Researcher: The target is a DUF3135 domain-containing protein from Saccharospirillaceae. The site spans helices and loops toward its C-terminus, and the binder is an antibody Fv.

Target sequence: MSVTTWDPTQKPNHPELTRVRGWTAQAWPSADALVQLSDDDRHTLQAWITLDWTLWEPVISQLTASELVHLMQLMTLAEGHIGGCDAGAKSTVIHAFRQHKAKFGAPDKELVRWIKANTQNRFLPYGPVL

Starting design: VH: QVQLQQPGTDLVKPGASVKLSCKASGYTFTVGFMHWVKQRPGQGLEWIGNINLKAGSTNQNEKFKNKATLTVDKSSSTAYMHLSSLTSEDSAVYYCAIDDDDIQYWGQGTTLTVSS VL: DIVMTQSQKFMSTSVGDRVSVTCKASQNVEFFVAWYQQKPGQSPKALIYSLSERHSGVPDRFTGSGSGTDFTLTISDVQSEDLTEYFCEQAYSETVTFGGGTKLEIK

Modeller: Every structure and binding effect we discuss is a computed prediction, not a measurement. Numbering is sequential along each chain. Binder residues are marked VH or VL, and unmarked residues are the target's.

Researcher: The first round is VH H35Y, at a histidine resting against L130. What happens?

Modeller: The score is essentially level, so the start remains the working design. Tyrosine also rests against L130, suggesting that either ring can cover this leucine.

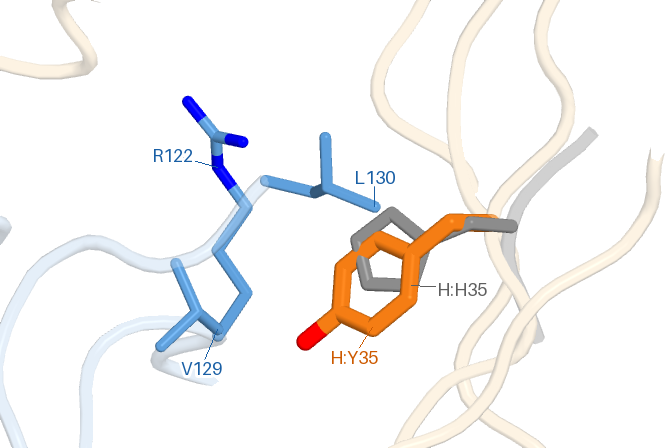
VH H35Y, with the old side chain gray, the new one orange, and target R122, V129 and L130 blue. In every panel, a dashed line is a polar contact in that particular model; the text goes by what most predictions agree on, which may be fewer bonds.

Researcher: What about VL Y49F with VL E89D? The tyrosine hydrogen-bonds to K101 and lies against Y126 and V129, while the glutamate grazes V129 and L130.

Modeller: The pair is inferior by the score and is dropped. No reliable pose emerges, so contacts cannot explain why. Losing the tyrosine hydroxyl may matter, but so may shortening the acid.

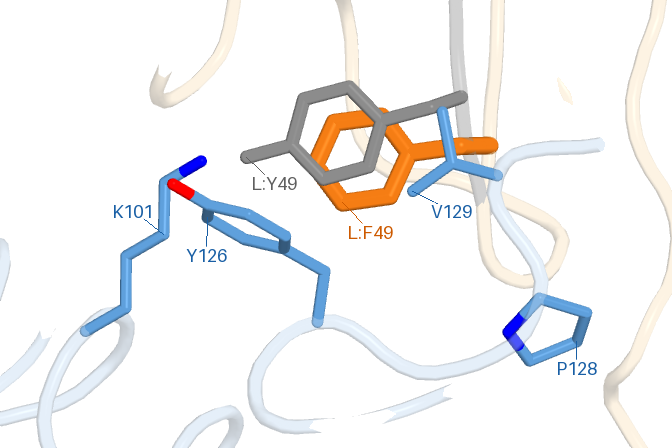
VL Y49F with target K101, Y126, P128 and V129.

Researcher: VL E30R changes a CDR-L1 glutamate with no lasting target contact. How does it fare?

Modeller: The modelled interaction gets stronger, making this the working design. Arginine donates a hydrogen bond to the A89 backbone, which glutamate's carboxylate cannot do, and probably anchors the loop. Other contacts shift too, with VL F32 reaching F123 and VL Y92 reaching A89.

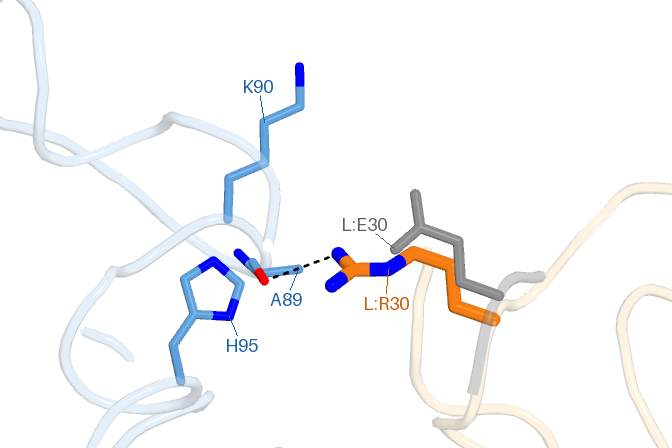
VL E30R with target A89, K90 and H95.

Researcher: Next come VH A55F and VL E53D. The alanine touches Q120, and the glutamate forms a salt bridge with K101.

Modeller: Together they are expected to enhance affinity, and both carry forward. Phenylalanine covers T119 as well as Q120, while aspartate keeps the bridge. Broader packing is a plausible cause, though neither mutation is tested alone.

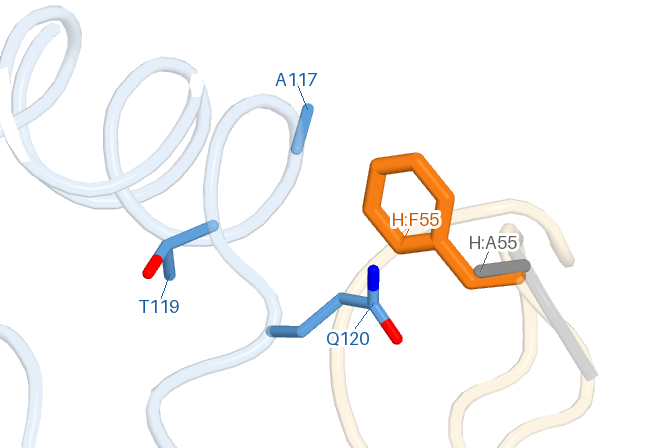
VH A55F with target A117, T119 and Q120.

Researcher: And VH K54V, F55L and D101L? The lysine hydrogen-bonds to the A117 backbone, and the phenylalanine covers T119 and Q120. The aspartate touches K109 and bonds through its backbone to Y126.

Modeller: The modelled interaction gets much weaker, so none is kept. VH L101 retains those contacts and adds V112, but VH V54 loses A117 and VH L55 loses T119. A looser CDR-H2 may be responsible, as may removing an acid beside a basic helix.

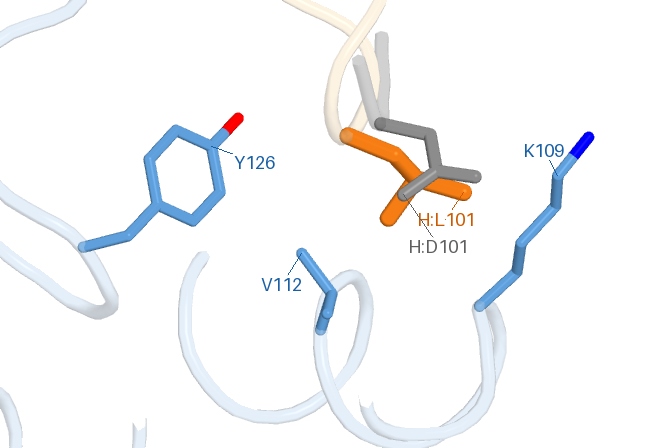
VH D101L with target K109, V112 and Y126.

Researcher: VH K54L and S57Y replace that lysine at A117 and a serine hydrogen-bonded to Q120. What follows?

Modeller: This is far inferior by the score, and the working design stands. Tyrosine lies on Q120 and bonds to its backbone, but leucine hardly reaches A117, and VH F55 loses T119. Again, CDR-H2 seems less well seated.

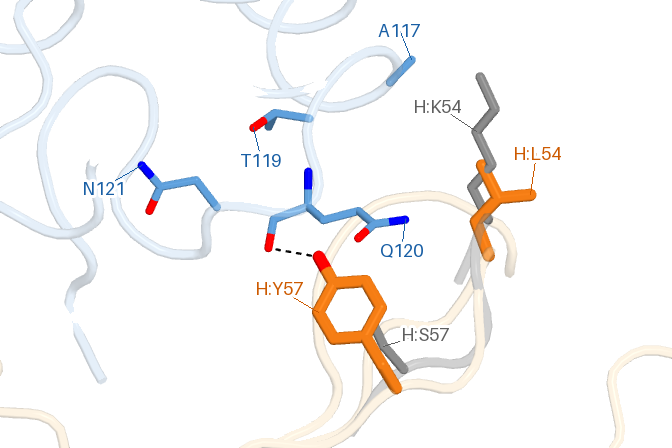
VH S57Y and K54L with target A117, T119, Q120 and N121.

Researcher: Consider VH D100E with VL S93G and E94T. The aspartate pairs with R113, the serine's backbone bonds to R122, and the glutamate brushes R122.

Modeller: The combination is superior by the score and becomes the working design. All three contacts persist, while VH F33 gains N121 and VH N59 gains R122. The longer acid or flexible glycine may let the loops settle, but their contributions cannot be separated.

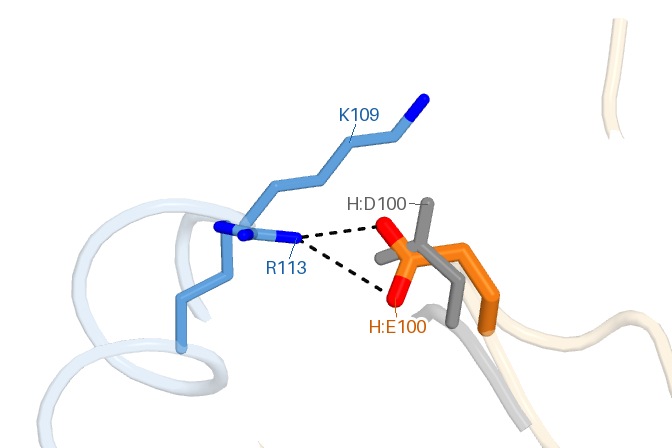
VH D100E with target K109 and R113.

Researcher: What of VH N50D, N59D and Q104W? The first asparagine skims R122, the second rests against it, and the glutamine contacts L130.

Modeller: They are expected to reduce affinity sharply and are discarded. Both aspartates form salt bridges with R122, and tryptophan covers V129 and L130. However, VH F55 loses T119, VL F32 loses F123, and VL Y49 loses Y126. Disturbed packing and the cost of burying charge may outweigh the new bridges.

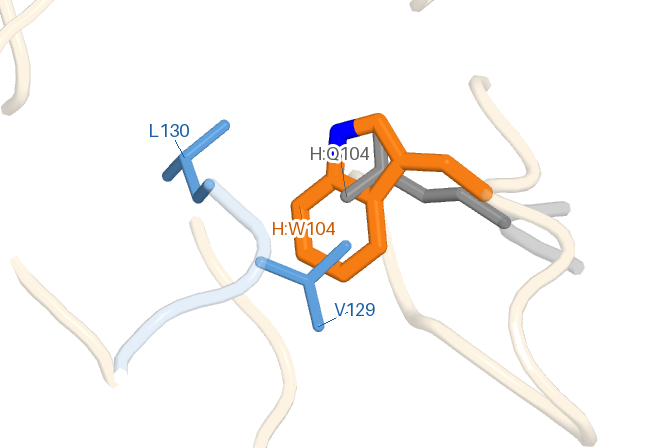
VH Q104W with target V129 and L130.

Researcher: Now take VL F32Y, S50N and D53R. The phenylalanine sits among A89, I94, F123, G127 and P128. The serine bonds to the Y126 backbone, and the aspartate pairs with K101.

Modeller: The modelled interaction weakens, so the working design is unchanged. Asparagine keeps the bond, and tyrosine adds one to the A89 backbone while losing I94. Arginine puts positive charge beside R98 and K101, making repulsion a likely contributor.

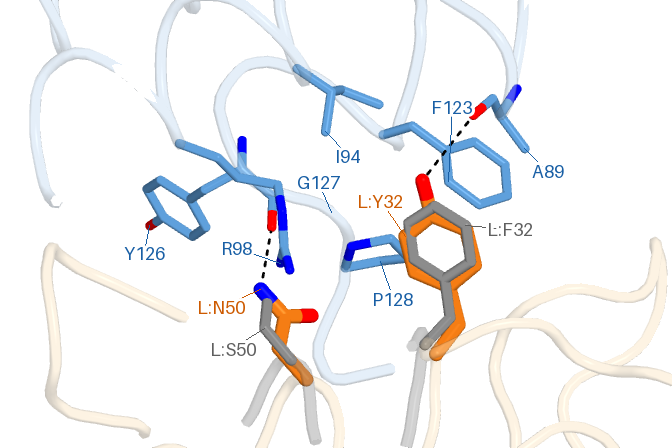
VL F32Y and S50N with target residues including A89, I94, F123 and Y126.

Researcher: How about VH F33T and VL F31L? The VH ring contacts N121 and R122, and the VL ring contacts I94 and R98.

Modeller: By the score this is inferior, and it is set aside. Threonine makes no stable contact, and leucine keeps only R98. Salt bridges appear elsewhere but apparently cannot replace the lost aromatic surface.

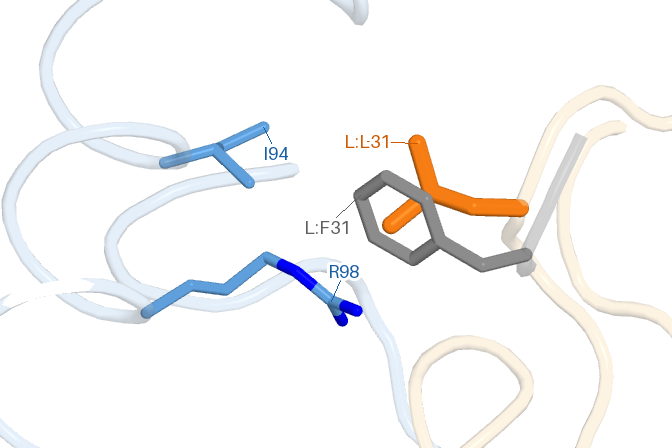
VL F31L with target I94 and R98.

Researcher: VH K54F comes with VL S50M. The lysine lies against A117 and bonds to its backbone, while the serine bonds to the Y126 backbone.

Modeller: Predicted affinity hardly changes, and neither is adopted. Both hydrogen bonds go, but phenylalanine stays against A117 and methionine covers Y126 and G127. Packing may compensate, which would fit the poorer rounds where valine or leucine at VH 54 slips away from A117.

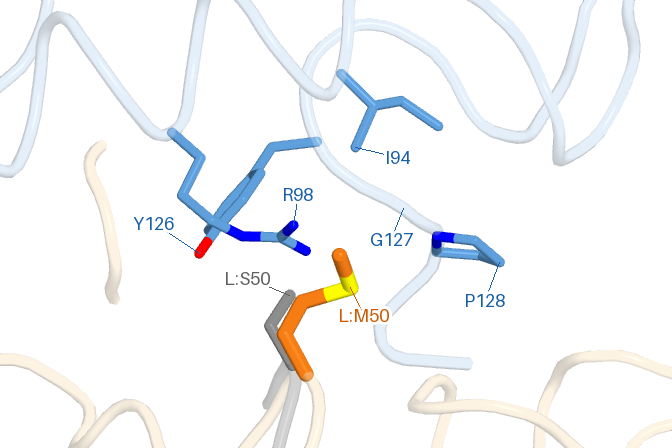
VL S50M with target I94, R98, Y126, G127 and P128.

Researcher: What do VL R30N and F32L do? The arginine bonds to the A89 backbone, and the ring contacts A89, I94, F123, G127 and P128.

Modeller: The modelled interaction becomes far weaker, and both are rejected. Asparagine has no persistent contact, and leucine retains only F123 and G127. The smaller side chains probably lack the reach to span this patch.

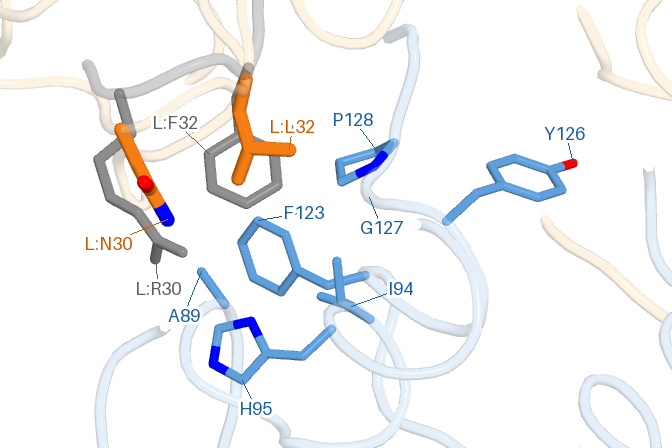
VL F32L and R30N with target residues including A89, F123, G127 and P128.

Researcher: This round combines VH V31I and S57N with VL T94E. The valine touches K116 and A117, the serine bonds to Q120, and the threonine grazes R122.

Modeller: These are expected to enhance affinity and enter the working design. Asparagine rests on Q120 and bonds to its backbone, and VH F55 gains N118. Isoleucine only brushes R113 and A117, as the restored glutamate does R122. That suggests a better CDR-H2 fit, although no mutation is isolated.

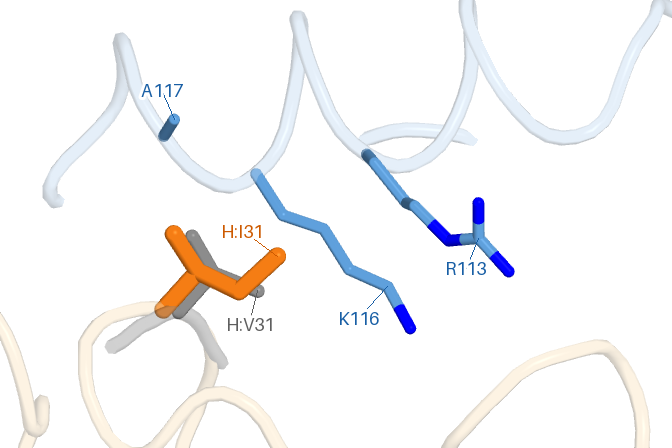
VH V31I with target R113, K116 and A117.

Researcher: And VH F33I with VL Y49K and G93K? The phenylalanine contacts N121 and R122. The tyrosine bonds to K101 and covers Y126 and V129, while the glycine's backbone bonds to R122.

Modeller: The result is markedly inferior by the score and is not kept. VL K93 preserves the backbone bond, but VH I33 loses N121, and VL K49 only skims Y126, P128 and V129. Losing both rings plausibly hurts, as might adding positive charge near a basic surface.

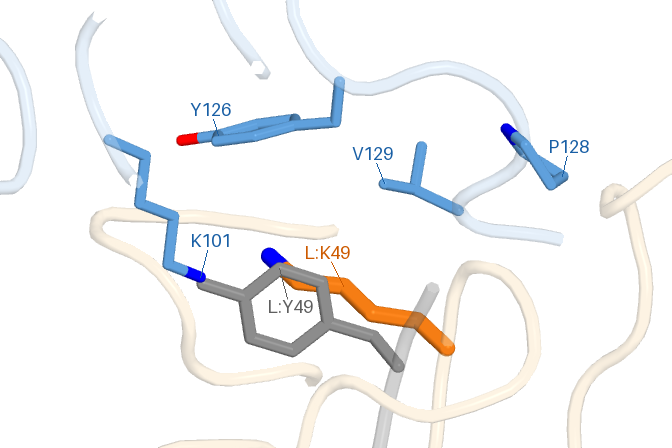
VL Y49K with target K101, Y126, P128 and V129.

Researcher: Which design is best overall?

Modeller: The one carrying VH V31I, A55F, S57N and D100E with VL E30R, E53D and S93G. It is far superior to the start by the score, and its interface is confidently predicted.

Final design: VH: QVQLQQPGTDLVKPGASVKLSCKASGYTFTIGFMHWVKQRPGQGLEWIGNINLKFGNTNQNEKFKNKATLTVDKSSSTAYMHLSSLTSEDSAVYYCAIDEDDIQYWGQGTTLTVSS VL: DIVMTQSQKFMSTSVGDRVSVTCKASQNVRFFVAWYQQKPGQSPKALIYSLSDRHSGVPDRFTGSGSGTDFTLTISDVQSEDLTEYFCEQAYGETVTFGGGTKLEIK

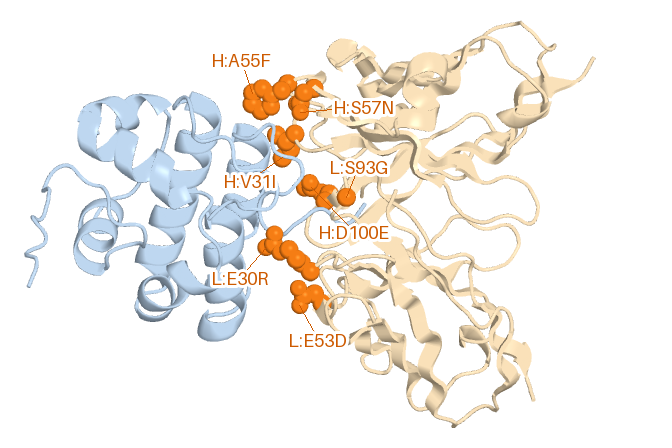
The whole final complex, with the target pale blue, the binder pale orange, and side chains that differ from the start as orange spheres.

Researcher: So what does this target want from a binder?

Modeller: The predictions favor aromatic rings over its loops: VH F33 on N121 and R122, VH F55 along A117 to Q120, VL F32 around F123 and P128, and VL Y49 on Y126 and V129. VL F31 adds a ring against helical I94 and R98.

They also favor acids facing the basic helices, with VH E100 and D101 at R113 and VL D53 at K101. Target backbone suits hydrogen-bond partners, notably VL R30 at A89, along with VH N57 at Q120. VH 54 seems to need a side chain that stays against A117.

Most mutations come in groups, so the cautions are inferences. Avoid shrinking those rings, placing positive charge beside R98 and K101, or adding salt bridges at the expense of existing packing.